Interface mutations in a minibinder against an Archangiaceae CBS domain-containing protein

This site on a CBS domain-containing protein from Archangiaceae presents two kinds of chemistry side by side. A helix exposes methionine and leucine among charged residues, while the adjoining loops offer polar side chains and backbone groups. A binder has to cover the nonpolar surface without leaving buried polar groups unpaired.

Target sequence: MTPDAVSAHPEMTLMAAAEMMRLLNVDTLPVVEDERVVGLVTDRGIVVRGLALGFDPRTTPIVRVMARHVPGCEPHEDAREVAERMRQLRVRRLIVMDAQERLLGSVSLGELQQGPRTAPPEDEEIFVHPRP

Starting binder, 71 residues: PSKAEMLEDLAEIKKYAHIPSLRSIYKVQKILIRQHDATTDPARHADIARKGLRNFEVFLEDKALVEAKAQ

This is the structural model for those sequences.
């Protein structure tokens, strides 16, 4: 678990969220309002639901493109069960929150496996191919 | 670009950290300063300082939108 979680706010612009992702080397940010997780914004979401629809990234708030259903886990959950759920959801990172939906951090499949597991996970990134 | 400039920018952003939409940008600047402190490599220092400058530019743009909505 990554304890120093950084989050976005629903009124942040698409550009600000994208820059946070670039500066911090992350592809996903939890969206927090009033100390509660209210959504999830991804680089793909910014492109597909923002730029592709012609929204101006300098003025469009991320609330317009964020996912409002946020899969997450609690800090005490068994690591193997969380990893299996992430594979079923086809996500590489899952946010960690408490019973009040307050952001505690995030976790990746690599952090949960903690070992030399070389079998590639099934995930939806497979359909994203570099151009030949 | 320098750590001193990053700290000056941090102090300016801090004045607006009570505004929730700007608070995340403040946290990013703090992280960048920690990254700068964690290395002695001049190339890494320059890269991190450049990121700090860009973060401040983003802050100014988002602050302007927040101020415009308050009018």
């Amino acid at each position: 678990m990554t304890p120093d979680a950084v989050s976005a706010h629903p009124e942040m612009t698409l550009m600000a969220a994208a820059e946070m992702m670039r500066l911090l080397n992350v592809d996903t940010l939890p969206v927090v309002e009033d100390e509660r997780v209210v959504g999830l914004v991804t680089d793909r979401g910014i492109v597909v639901r923002g730029l592709a629809l012609g929204f101006d990234p300098r003025t469009t708030p991320i609330v317009r493109v964020m996912a409002r259903h946020v899969p997450g886990c609690e800090p005490h959950e068994d690591a193997r069960e969380v990893a299996e759920r992430m594979r079923q959801l086809r996500v590489r990172r899952l946010i960690v929150m408490d019973a009040q939906e307050r952001l505690l951090g995030s976790v990746s499949l690599g952090e949960l496996q903690q070992g030399p597991r070389t079998a590639p996970p099934e995930d939806e990134e497979i359909f994203v191919h570099p151009r030949p | 670009p320098s750590k001193a400039e990053m700290l000056e920018d941090l102090a300016e952003i801090k004045k607006y950290a009570h505004i929730p939409s700007l608070r995340s940008i403040y946290k990013v600047q703090k992280i960048l300063i920690r990254q700068h402190d964690a290395t002695t490599d001049p190339a890494r220092h320059a890269d991190i300082a450049r990121k700090g400058l860009r973060n401040f530019e983003v802050f100014l743009e988002d602050k302007a939108l927040v101020e415009a909505k308050a009018q």

The binder meets the site with its second and third helices. Target residues are labelled as such, and all others belong to the binder. Each mutant is built on and compared with the current lead, initially the starting design. All structures and binding effects described here are computed predictions, with no experiment behind them.

1. E61H, in the third helix, greatly increases predicted affinity. The glutamate only grazes target M15 and R58, whereas histidine rests against both and hydrogen bonds to the backbone of target R58. Binder V58 also reaches target M15. A ring that combines a flat packing surface with polar nitrogens probably suits this junction of helix and loop. The mutant becomes the current lead.

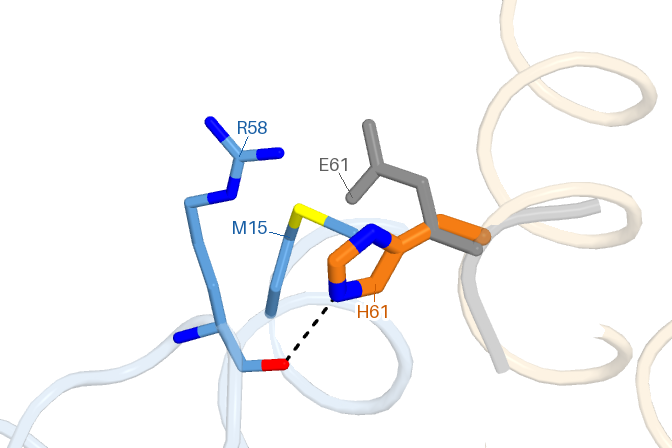
E61H beside target M15 and R58, with the old side chain gray, the new one orange and target residues blue. Each close-up shows one of several predicted models, with close polar atoms joined by dashes; the text counts only contacts that most of the models share.

2. D62Q makes predicted binding stronger. Aspartate lies against target T13 and hydrogen bonds to its side chain and backbone, while glutamine bonds to the backbone of both target E11 and T13. Its longer reach may explain the gain, which comes although S21 loses target E11 and V58 loses target M15. D62Q is carried forward.

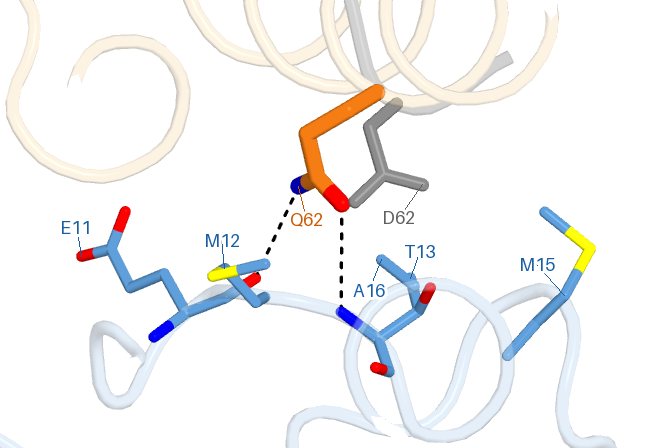
D62Q with target E11, M12 and T13.

3. I25Q with V28E sharply decreases predicted affinity. In the current lead, these second-helix residues face nonpolar surface: I25 brushes target M12, and V28 sits against target M20 and L24. The mutant cannot be placed reliably on the target. Burying a charge at position 28 is a plausible cost, but the two mutations are not separated.

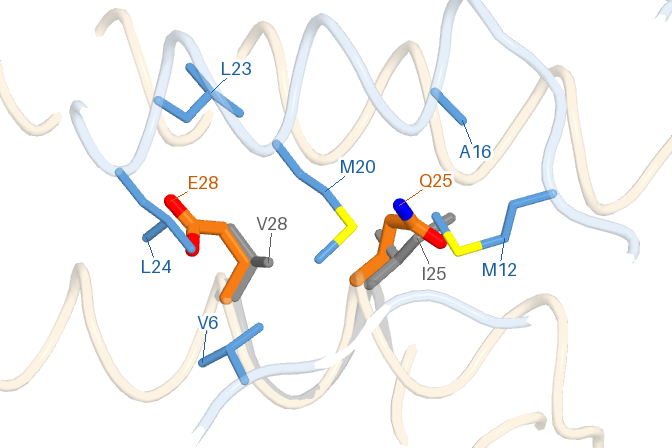
I25Q and V28E overlaid on the earlier pose, near target M12, M20 and L24.

4. With K51L, predicted binding is much weaker. Lysine lies against target L23, whereas leucine meets target A16, E19 and M20 in a different binding arrangement. An added hydrophobic side chain here may draw the binder into a poorer overall fit.

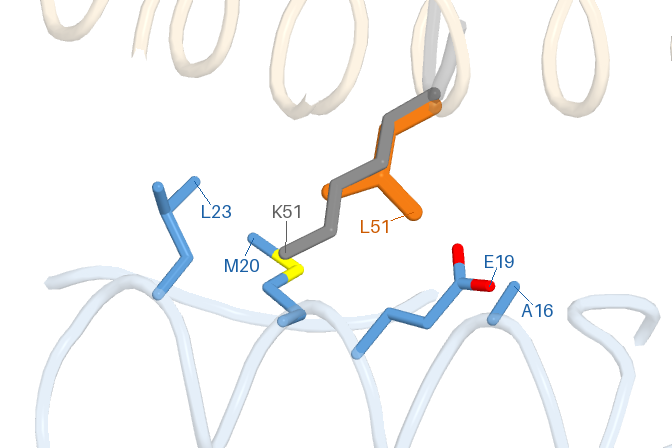
K51L with target A16, E19, M20 and L23, the old binder overlaid on the new pose.

5. P20R and V58M together greatly decrease predicted affinity. Arginine retains the proline's contact with target H9 and adds a salt bridge to target D34. Methionine retains the valine's contacts with target A16 and E19 and adds target M15. These gains do not explain the loss, although both new side chains are more flexible and may cost more to order.

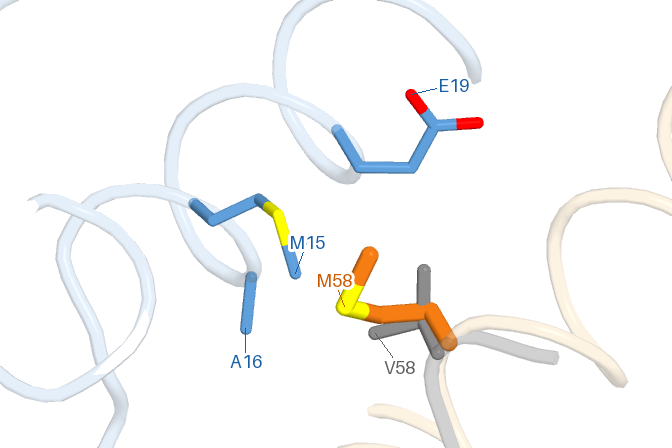
V58M with target M15, A16 and E19.

6. I31V leaves predicted affinity about the same. Isoleucine touches target V6 and L24, and the shorter valine reaches only the latter. The contact with target V6 therefore seems to contribute little. The current lead is retained.

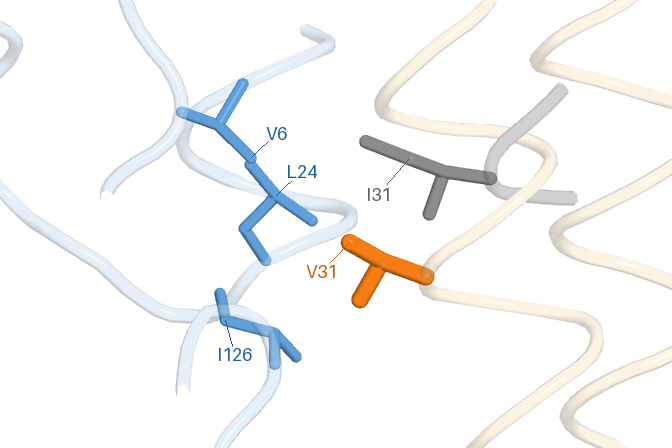
I31V with target V6, L24 and I126.

7. R44E has no appreciable effect on predicted binding. Neither side chain makes a lasting contact with the target, which probably explains why the charge can be reversed. The mutation is not kept.

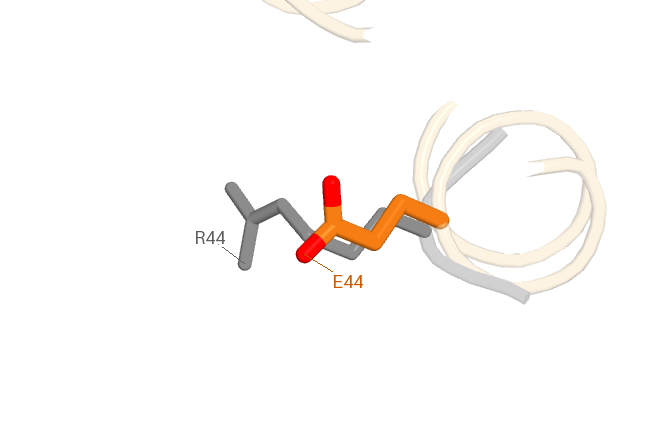
R44E, with no target residue near enough to draw.

8. After R34L, predicted affinity is essentially unchanged. Arginine forms a salt bridge with target D4, and leucine finds no stable partner. Such ion pairs often yield little because water competes for both charges, as may happen here. The current lead keeps R34.

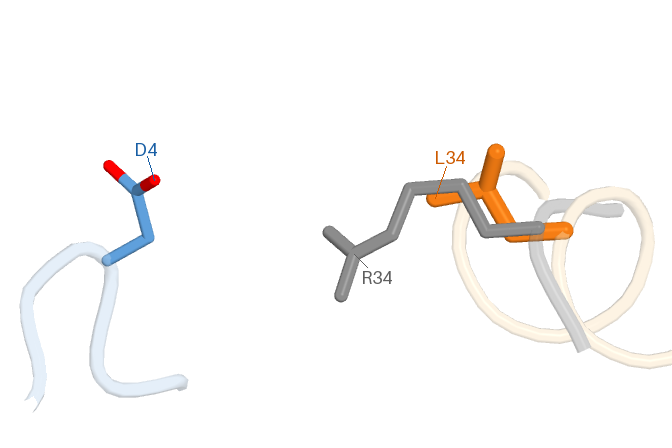
R34L with target D4.

9. V58Y makes predicted binding far weaker. Valine fits against target A16 and E19, and the tyrosine mutant has no dependable bound arrangement. The helices probably approach too closely at this alanine to admit an aromatic ring.

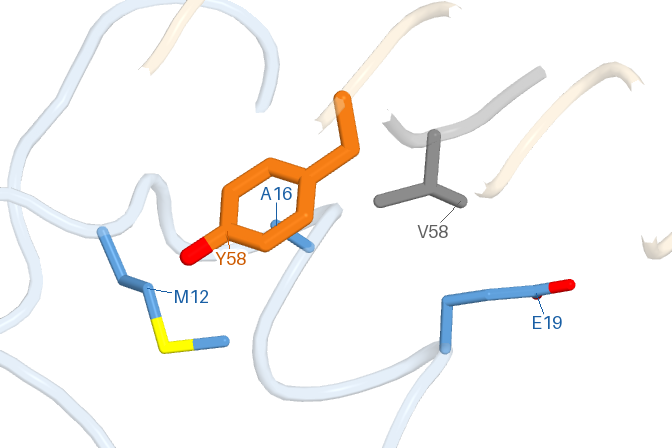
V58Y with target M12, A16 and E19.

10. S24M produces little change in predicted affinity. Serine hydrogen bonds to the backbone of target S7 and touches target M12 and M20. Methionine gives up that bond but spreads across target V6, S7, A8, M12, M20 and L29. Elsewhere, I25 and V58 gain target M20, I31 loses target V6, and R54 moves away from the like charge of target R22. The added packing may only offset the lost bond and the cost of ordering a long side chain. S24M is not adopted.

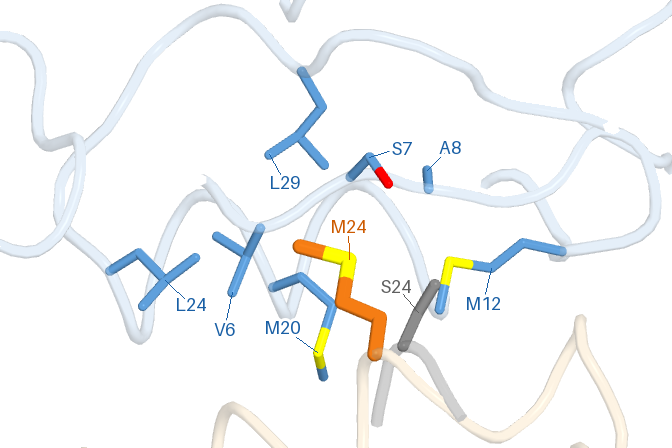
S24M with target V6, S7, A8, M12, M20 and L29.

11. Combining V28Y and Q62L causes a large decrease in predicted affinity. The mutations replace the valine against target M20 and L24 and the glutamine bonded to the target loop, and no reliable complex emerges. Crowding by tyrosine is plausible, though leucine may also contribute.

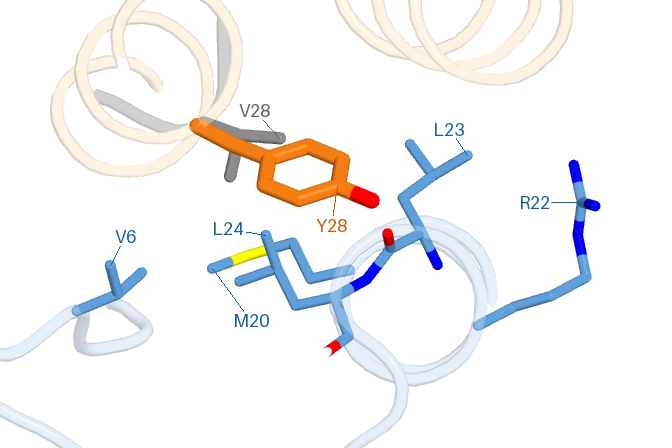
V28Y overlaid on the earlier pose, near target M20, L23 and L24.

12. For S21W with K51Y, predicted binding is much weaker. Tryptophan keeps the serine's contact with target H9 and adds packing and a hydrogen bond to target E11. Tyrosine, like lysine, lies on target L23. Meanwhile S24 loses target M12, and Q62 trades its backbone bond at target E11 for a bond to target T13 and contact with target A16. The rings may disturb their neighbours, but the contacts do not clearly account for so large a loss.

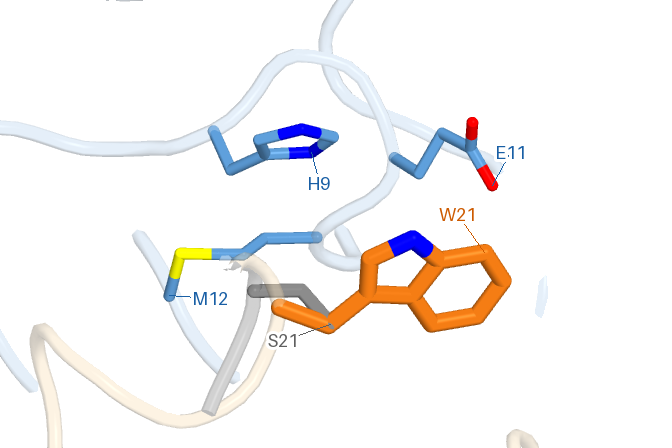
S21W with target H9, E11 and M12.

13. I31M decreases predicted affinity. Position 31 keeps target L24 and loses target V6, while Q62 gains target M12. Valine loses the same contact without penalty, so the cause may instead be methionine's flexibility or unbranched shape.

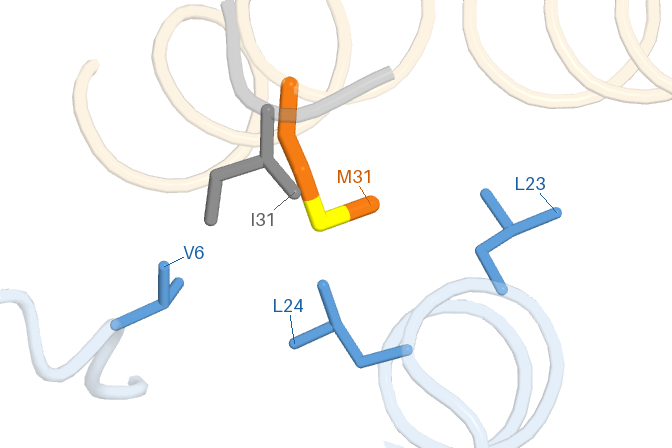
I31M with target V6, L23 and L24.

14. R34E with K51D leaves predicted binding much as it was. The salt bridge from position 34 to target D4 disappears, and I31 loses target V6. Aspartate preserves the lysine's contact with target L23 and pairs with target R22. The effects may cancel or may each be small, and neither mutation is carried forward.

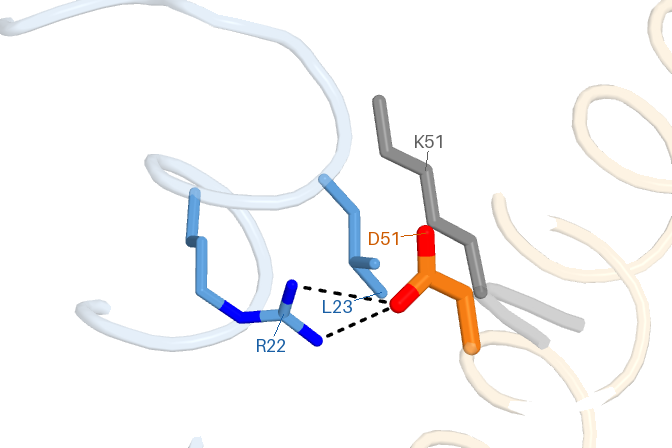
K51D with target R22 and L23.

15. With V28G and L65K, predicted affinity decreases steeply. In the current lead, V28 covers target M20 and L24, while L65 only skims target T13 and R58. The mutant's placement is uncertain. Glycine removes nonpolar packing and tends to destabilize helices, making it the likelier cause, although it is not tested alone.

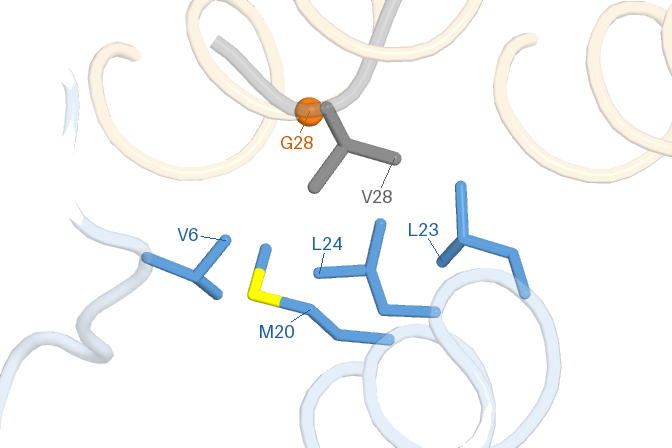
V28G with target M20, L23 and L24.

16. H61Y plus Q62W gives far weaker predicted binding. Histidine bonds to the target backbone at R58, and glutamine does so at target E11 and T13. Their replacements yield no trustworthy complex, perhaps because adjacent bulky rings cannot reproduce those bonds in the available space.

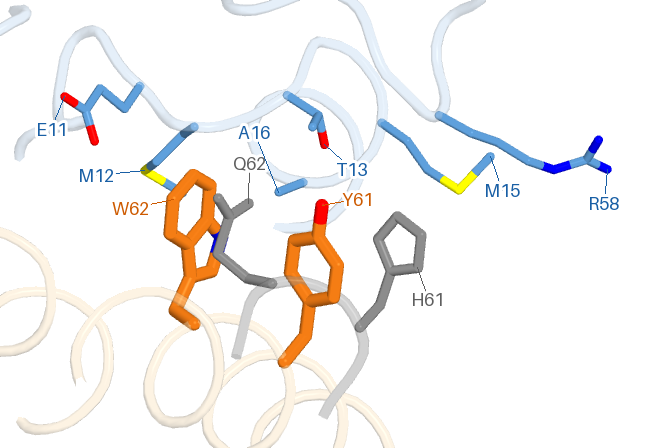
H61Y and Q62W with target E11, T13, M15 and R58.

17. Q62M leaves predicted affinity roughly level. Glutamine's backbone bonds to target E11 and T13 give way to methionine packing against target M12, T13 and A16. Nonpolar contact can apparently substitute for hydrogen bonding here. The current lead is unchanged.

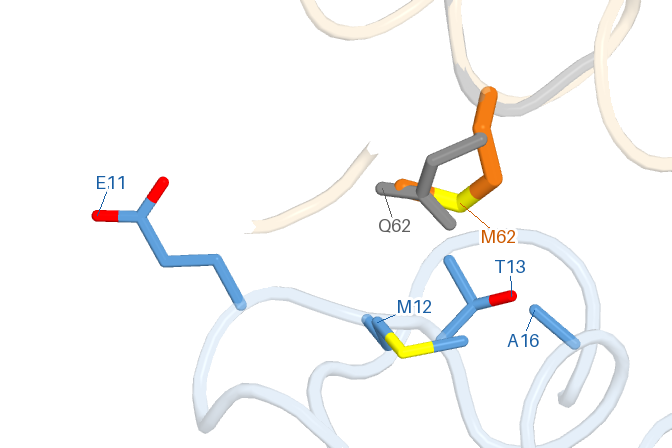
Q62M with target E11, M12, T13 and A16.

18. S24L with Q62E increases predicted affinity. Leucine loses the serine's backbone bond to target S7, keeps target M12 and M20, and adds target V6 and A8. Glutamate loses the glutamine's bond to target E11, but bonds to the backbone and side chain of target T13 and lies against target T13 and A16. I25 settles onto target M12 and M20, while I31 leaves target V6 and L24. Leucine may fill the nonpolar patch with less flexibility than methionine, but either mutation could supply the gain. This mutant becomes the current lead.

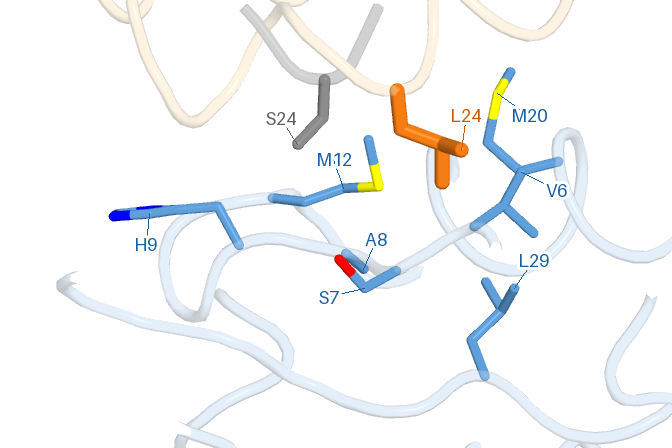
S24L with target V6, A8, M12 and M20.

19. N55D with E62Y makes predicted binding much weaker. In the current lead, N55 touches target L23 and E62 bonds to target T13. The mutant has no well-defined position on the target. A charge beside leucine, a ring crowding the loop, or both could be responsible.

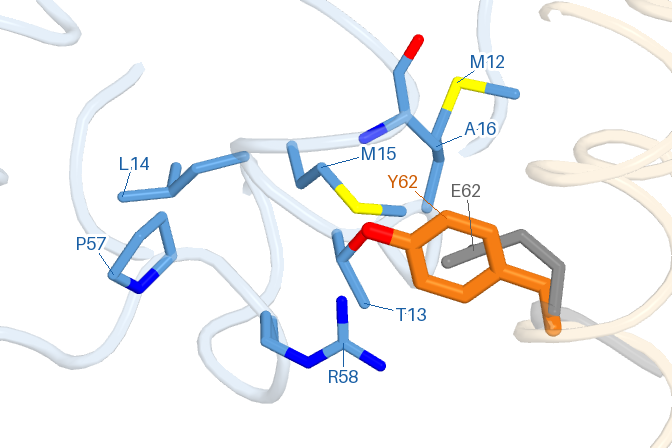
E62Y overlaid on the earlier pose, near target T13, M15 and A16.

The best design overall is mutant 18, which differs from the start by S24L, E61H and D62E. Its predicted binding is far stronger than that of the starting design, and its interface is modelled with confidence.

Final sequence: PSKAEMLEDLAEIKKYAHIPSLRLIYKVQKILIRQHDATTDPARHADIARKGLRNFEVFLHEKALVEAKAQ

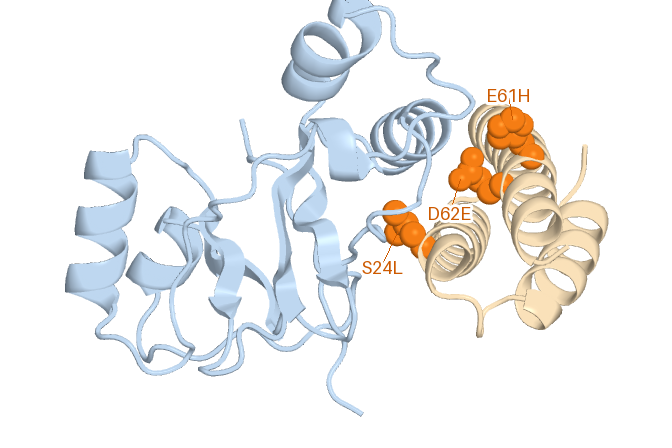
The final complex, with the target pale blue, the binder pale orange and side chains that differ from the start as orange spheres.

The predictions favor an aliphatic core bordered by hydrogen bonds to the target's loops. L24, I25 and V28 cover the patch around target M12 and M20, and a compact V58 fits against target A16. Histidine at position 61, engaging target M15 and R58, gives the largest predicted gain from a single mutation. Position 62 favors a slender side chain longer than aspartate near target T13, with glutamine, methionine and, alongside L24, glutamate all accommodated. Position 51 accepts lysine or, alongside R34E, aspartate. Position 31 prefers isoleucine or valine to methionine, and positions 34 and 44 appear tolerant.

The predictions disfavor leucine at 51 and tyrosine at 58. Paired mutations also argue, less directly, against charge, aromatic bulk or glycine at 28 and against aromatic rings at 62. Additional contacts alone do not ensure stronger predicted binding at this site.